Client: My target is a DUF4325 domain-containing protein from Candidatus Nitrosocosmicus sp. SS: MNMSNIPIISIKDSISPHLAIRKSVISFFEKDIIHNPSYQLKIDFSEVKSISHSFANQYLLSKKDVNKEINEINMPSNVAEMISLAQNAIDSPKRTEPIADQEIPTEELKQS

Here is the starting nanobody: QVQLQESGGGLVQAGGSLRLSCAASGRSVSSMPMGWYRQAPGKERELVATILTSGFLFYADSVRGRFTIARDNAKNTVYLQMNSLNPEDTAVYYCNAKVFPGGSIAAEDYWGQGTQVTVSS

Backbone model:
Amino acid sequence: MNMSNIPIISIKDSISPHLAIRKSVISFFEKDIIHNPSYQLKIDFSEVKSISHSFANQYLLSKKDVNKEINEINMPSNVAEMISLAQNAIDSPKRTEPIADQEIPTEELKQS
Amino acid sequence: QVQLQESGGGLVQAGGSLRLSCAASGRSVSSMPMGWYRQAPGKERELVATILTSGFLFYADSVRGRFTIARDNAKNTVYLQMNSLNPEDTAVYYCNAKVFPGGSIAAEDYWGQGTQVTVSS
Repeated sequence: MNMSNIPIISIKDSISPHLAIRKSVISFFEKDIIHNPSYQLKIDFSEVKSISHSFANQYLLSKKDVNKEINEINMPSNVAEMISLAQNAIDSPKRTEPIADQEIPTEELKQS
Repeated sequence: QVQLQESGGGLVQAGGSLRLSCAASGRSVSSMPMGWYRQAPGKERELVATILTSGFLFYADSVRGRFTIARDNAKNTVYLQMNSLNPEDTAVYYCNAKVFPGGSIAAEDYWGQGTQVTVSS
């Protein structure tokens, strides 16, 4: 169903093509989400180039805390993968700190 | 369609090592996030390790430093090397692949049938 009057917020324009730090999530939600009068919002991930695990984790925590229906659109696959991973880590009985904020080793078998 | 088949489970003494394999078909392991989950009797399935298409690695705290996930693109297989095993690692281990068909976080999950790992004291 098309809901043409739902506000669309560009996360790239509001933050950066590179979604890296928790503080930028908190600022984004305060500036663009919490005080928006609409109950329903779309967050447009067009032109996002990268996302850290710390950002994805905080994004999900901030989204859970607002009383709004938020739908993500135009999500690049790398962003979708990272957010899905962050959600799975949150849902795990033994939550973990992410490794992504450290150097990521090349997998041993990745180099053929 | 993605099909996953685990192997390499078994009985091992505490302190020992095992390597689990997950052979994939239908899609390249380099084109989708691959992961390992485990489920002990009476407990919920928990995430153990993930490798994203980018090569980003994630490990649960309980296995960090002891387990290593890796993929072999030529064999279309993902491995979980498990070292320094203890009885609390006893569980059925499941291989997982995620495919994202749209521009959203909704994923299609594909699971293997699981392989039993039993660590005796």

How does it sit?

Consultant: Every structure and outcome here is computed rather than measured, and numbering runs sequentially along each chain, not by an antibody scheme. The binder settles on the target helix running from A80 to A89. In its CDR2, T50, L52, F56 and F58 gather around target L85, while T53 hydrogen-bonds to target E81. In CDR3, F100 lies against the helix, G103 pairs backbones with target N74 and M75, and I105 rests on target M75 and I83. Framework Y37, E46 and L47 reach target N88 and P93.

Client: What does the binder swap L52K do?

Consultant: The modelled interaction gets much weaker. Leucine nestles against target E81, M82 and L85, whereas the lysine mutant has no reliable placement. Burying a charge beside two hydrophobic residues probably costs more than the nearby glutamate repays.

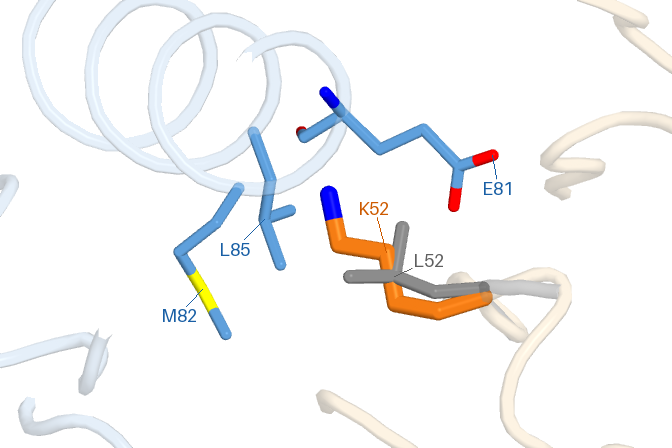
L52K is overlaid on the earlier pose, with the old side chain gray, the new orange, and target E81, M82 and L85 blue. Here and below, any dashes link polar atoms that lie close in one sampled model; some don't hold up in repeat predictions, and the text doesn't count them.

Client: And G55R/F56V/I105W?

Consultant: It is expected to hurt badly. Tryptophan spreads further than isoleucine, reaching target L60 and hydrogen-bonding to E72, but valine loses phenylalanine's contacts with target H53, M82, L85 and I104. Position 55 stays peripheral. The lost ring is a plausible cause, though the swaps cannot be separated.

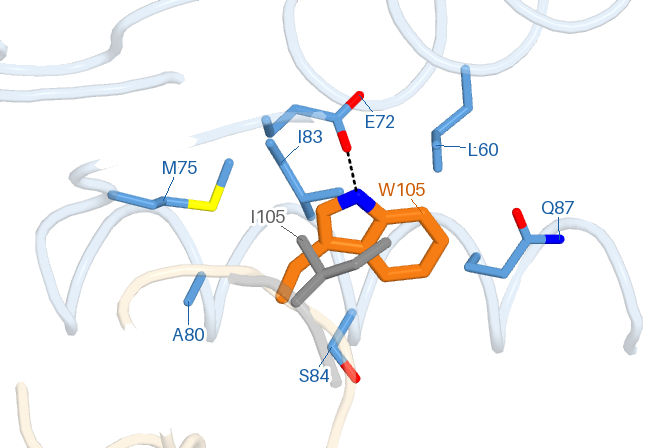
I105W is shown among target L60, E72, M75 and I83.

Client: How about L52I/F58Y/F100R?

Consultant: This mutant is predicted to bind far more weakly. Isoleucine keeps leucine's partners, but binder position 58 loses target H53, and arginine gives up target E81 and S84. The binder also shifts, breaking hydrogen bonds to target N88 and N74.

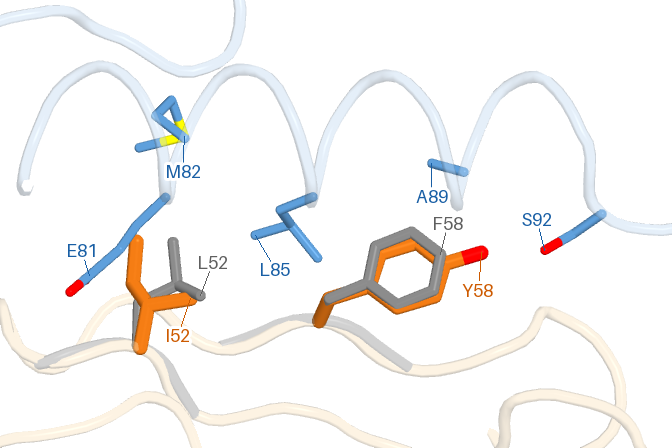
F58Y and L52I appear by target E81, M82, L85 and A89, with the old binder overlaid on the new pose.

Client: What happens with I51H/L52K/Y59I?

Consultant: Predicted binding is much weaker. Binder I51 and Y59 had little contact to lose, yet no dependable pose emerges. L52K does that alone, so it may suffice here.

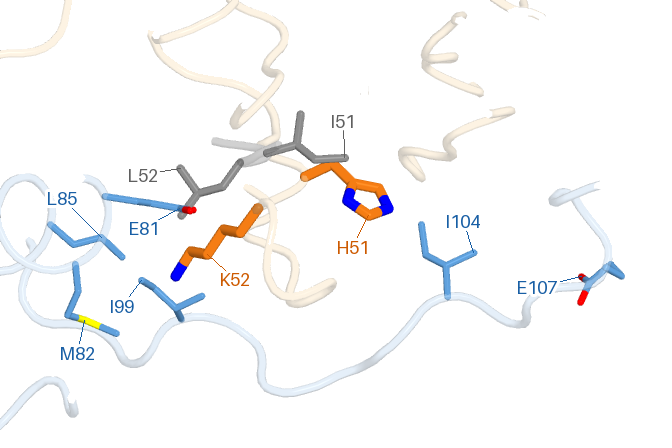
L52K and I51H are shown with target E81, M82, L85 and I99.

Client: What about F56Y/F58Y?

Consultant: The modelled interaction gets stronger, so this becomes the template, the design that further swaps build on. Both rings still cover target L85. Position 56 trades target H53 and I104 for Q102, position 58 also leaves H53, and binder L47 gains a backbone hydrogen bond to target S92. Tyrosine may suit a partly exposed patch by keeping the ring and adding a polar tip.

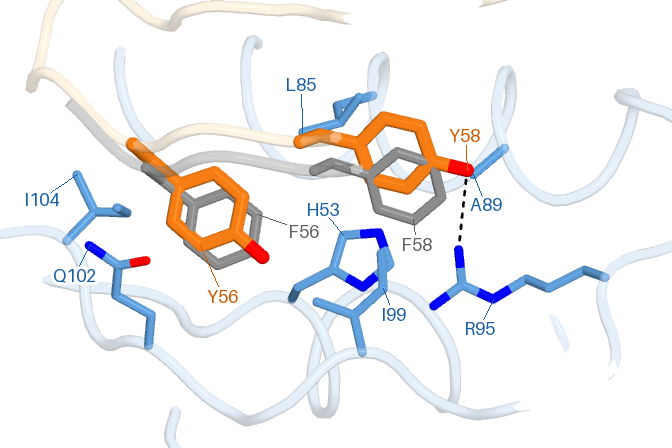
F56Y and F58Y appear with target H53, L85, A89 and Q102.

Client: Does S104T matter?

Consultant: Predicted binding is essentially unchanged, so serine stays. The pose moves, but both side chains only graze the target near M75 and A80.

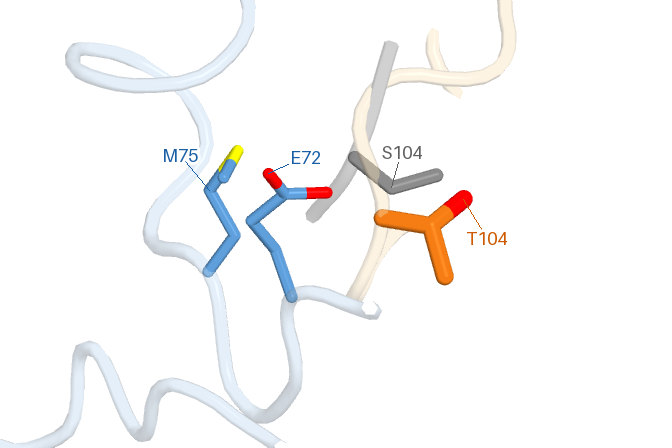
S104T is shown beside target E72 and M75.

Client: And Y56L/I105R?

Consultant: The pair is expected to hurt greatly. Leucine merely brushes target M82, where tyrosine covered M82, L85 and Q102. Arginine hydrogen-bonds to target Q87 but brings its positive charge near target K63. Lost packing and repulsion could both contribute.

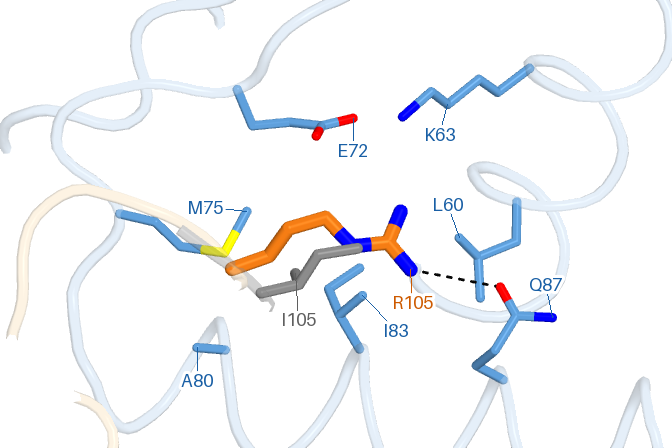
I105R is shown among target K63, E72, M75, I83 and Q87.

Client: How does L52N fare?

Consultant: The modelled interaction gets far weaker. Leucine's fit against target E81, M82 and L85 gives way to an uncertain pose. Asparagine is neutral, so the problem it shares with lysine is probably the loss of leucine's hydrophobic surface.

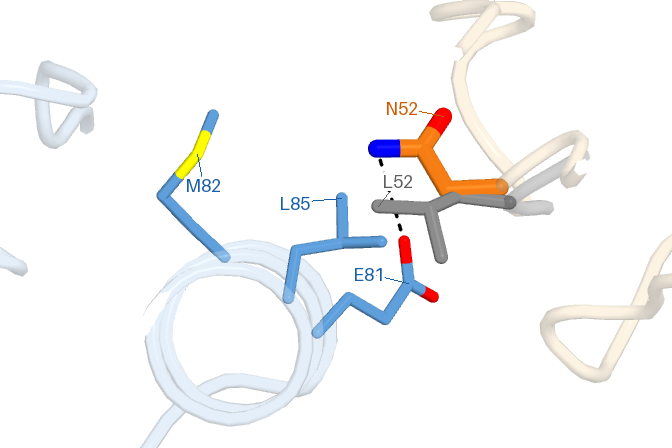
L52N appears with target E81, M82 and L85.

Client: What of S54Y/Y56N?

Consultant: It is predicted to bind much more weakly, with no trustworthy placement. Binder S54 only skimmed target L109, while Y56 lay on target M82 and L85, so losing that ring is the likelier cause.

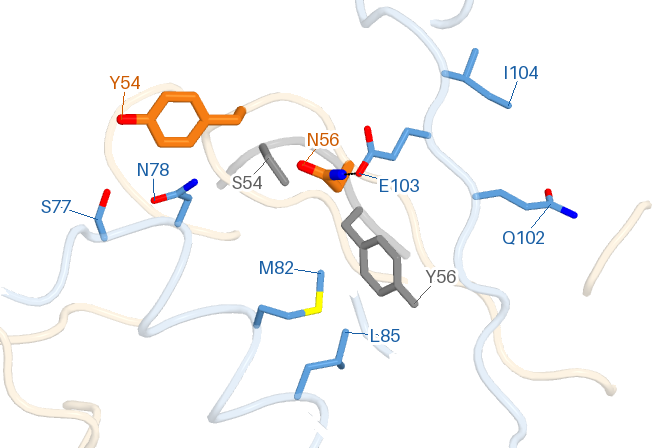
Y56N and S54Y are shown with target N78, M82, L85 and Q102.

Client: And T50L/T53H?

Consultant: These swaps are expected to hurt severely. Binder T50 touched target L85, and T53 held target E81 through backbone and side-chain hydrogen bonds. The mutant finds no settled pose, perhaps because larger residues crowd this close fit.

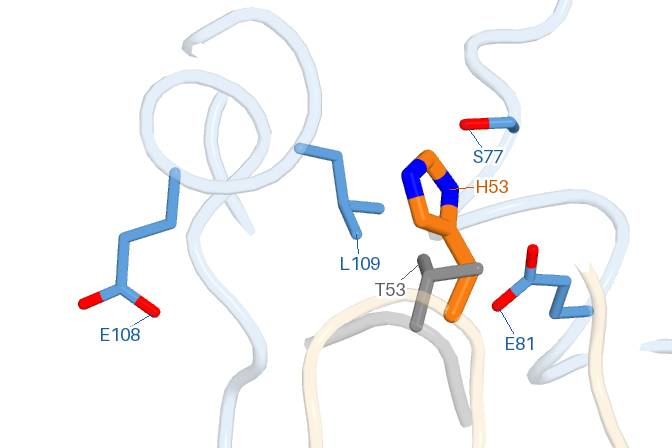
T53H appears with target S77, E81, E108 and L109.

Client: What does T50I/F100Y/G103H do?

Consultant: The modelled interaction gets weaker. Positions 50 and 100 keep their partners, and histidine adds contact with target N74 while retaining the backbone bond to M75. However, the binder shifts and its framework loses contacts with target N88, S92 and P93, which may explain the decline.

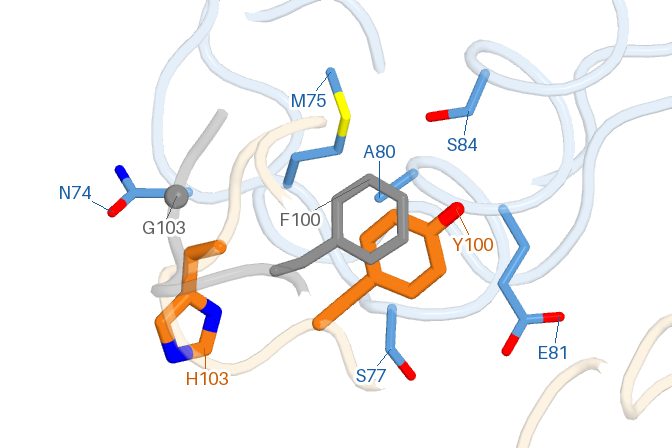
F100Y and G103H are shown with target N74, M75, A80, E81 and S84.

Client: And F100Y alone?

Consultant: That mutant is predicted to bind far more weakly. The ring still meets target A80 and E81, and a hydrogen bond replaces its packing against S84. The contacts explain neither so large a loss nor why the triple mutant suffers less.

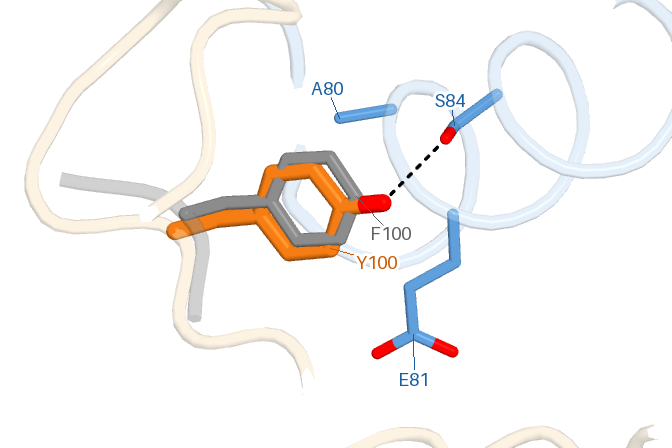
F100Y appears beside target A80, E81 and S84.

Client: How about K98Q?

Consultant: It is expected to help, and joins the template. Lysine in this CDR3 position hardly reached target S84 and N88, whereas glutamine hydrogen-bonds to S84. A neutral amide is probably easier to accommodate against the helix than a charge.

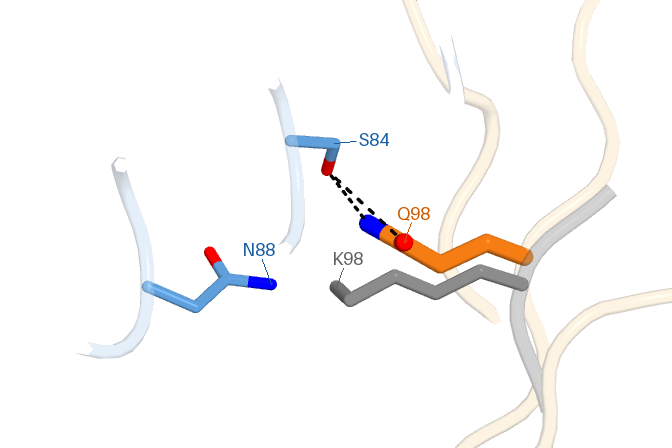
K98Q is shown with target S84 and N88.

Client: What about S28P?

Consultant: The modelled interaction holds level, and the swap is not kept. Although the pose shifts, neither residue at this CDR1 position makes lasting contact with the target.

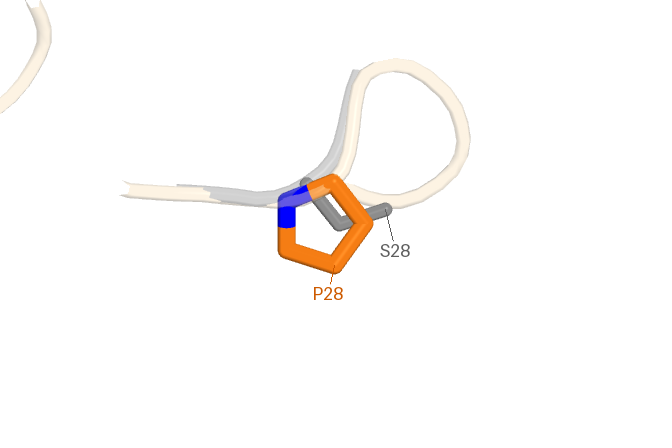
S28P is shown with no target residue close enough to draw.

Client: And A107Y?

Consultant: No real change is predicted, so the template keeps alanine. It had no steady contact, and even tyrosine only brushes target S84 and N88.

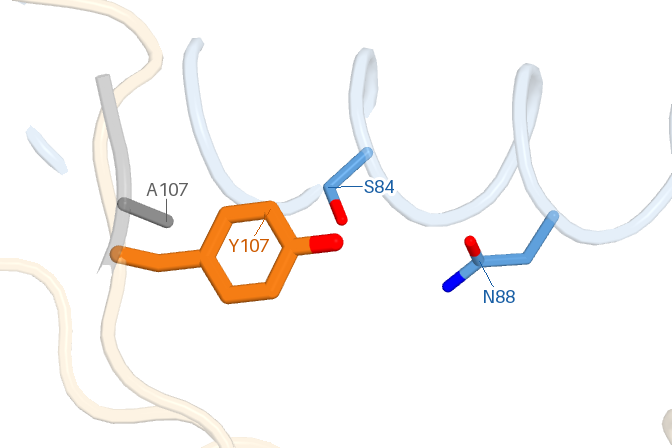
A107Y appears near target S84 and N88.

Client: What happens with Y58F/G103D/I105Y?

Consultant: This mutant is predicted to bind more tightly and becomes the template. Either ring at 58 now contacts target H53, L85 and A89. G103 had drifted to a light touch, while aspartate lies against target I73 and N74 and restores backbone pairing with N74 and M75. Tyrosine keeps isoleucine's contacts with target E72 and M75, adds L60, A80 and I83, and hydrogen-bonds to K63. That suggests CDR3 supplies the gain, though no swap is isolated.

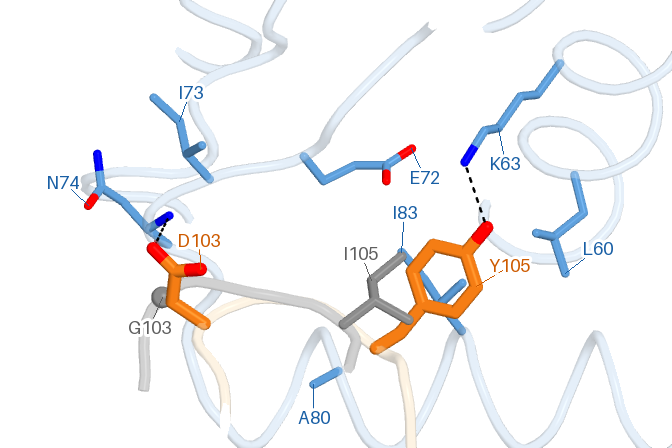
I105Y and G103D are shown among target L60, K63, E72, I73, N74 and I83.

Client: How does Y56D fare?

Consultant: The modelled interaction gets much weaker. Tyrosine covered target M82 and L85, but aspartate makes no stable contact, and binder L47 and L52 lose contacts as the pose moves. A short, charged side chain probably cannot shield that hydrophobic patch.

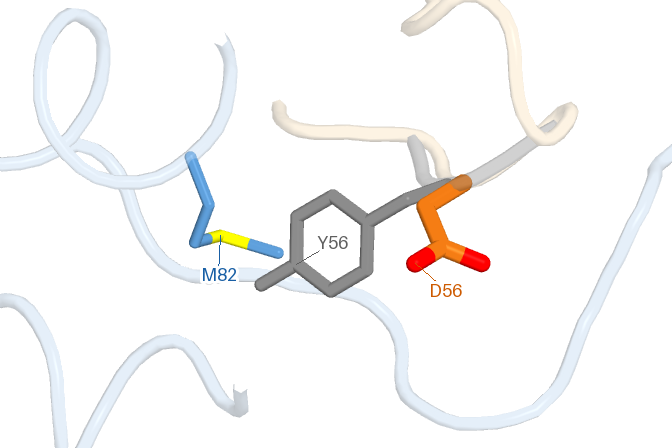
Y56D appears near target M82, with the old binder overlaid on the new pose.

Client: And F58I?

Consultant: It is expected to hurt considerably. Isoleucine keeps target L85 but exchanges H53 and A89 for M82 and I99. The binder shifts, gaining some contacts while losing framework ones with target N88 and P93. The flat ring seems to matter beyond hydrophobicity alone.

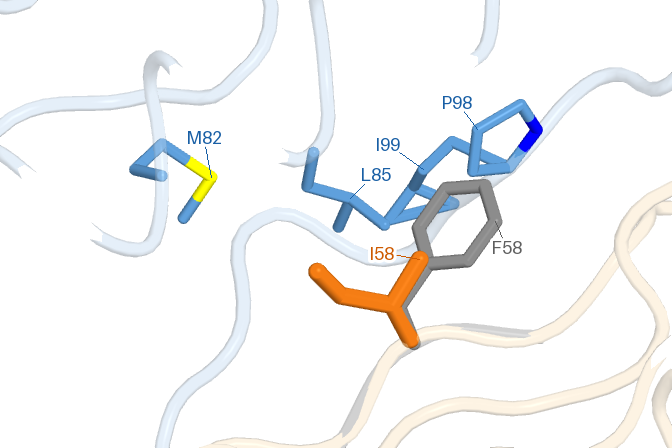
F58I appears with target M82, L85, P98 and I99, with the old binder overlaid on the new pose.

Client: Which design comes out best?

Consultant: The one carrying F56Y/K98Q/G103D/I105Y, with position 58 back to phenylalanine. It is predicted to bind far more tightly than the start, through a confidently modelled interface: QVQLQESGGGLVQAGGSLRLSCAASGRSVSSMPMGWYRQAPGKERELVATILTSGYLFYADSVRGRFTIARDNAKNTVYLQMNSLNPEDTAVYYCNAQVFPGDSYAAEDYWGQGTQVTVSS

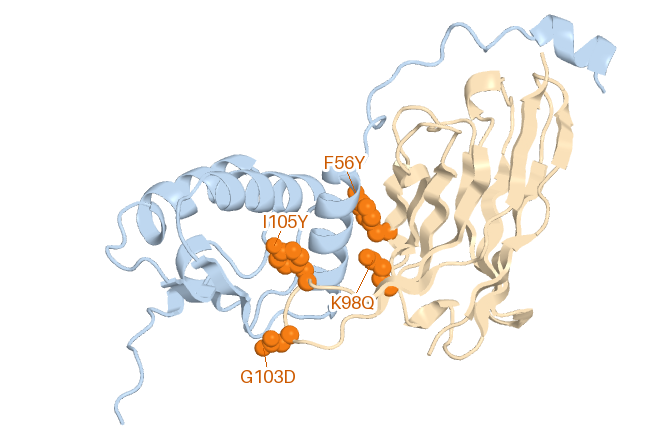
The whole final complex shows the target in pale blue, the binder in pale orange, and side chains differing from the start as orange spheres.

Client: So what does this target want from a binder?

Consultant: The predictions favor hydrophobic cover over target M82 and L85, supplied by binder L52 and aromatic rings at 56 and 58. Beside these, they favor keeping T50 and T53, the latter bonded to target E81, and a pose that preserves the framework contacts around target N88 and P93.

In the binder's CDR3, they favor glutamine at 98 to bond with target S84, and phenylalanine over tyrosine at 100. They also support D103, pairing with the target backbone, and Y105, spanning target M75 and I83 to reach K63, though only as part of a combined change.

The swaps to avoid are polar or charged residues at binder position 52, loss of the ring at 56 or 58, and possibly a positive charge at 105. Those at the outlying positions 28, 104 and 107 make little predicted difference.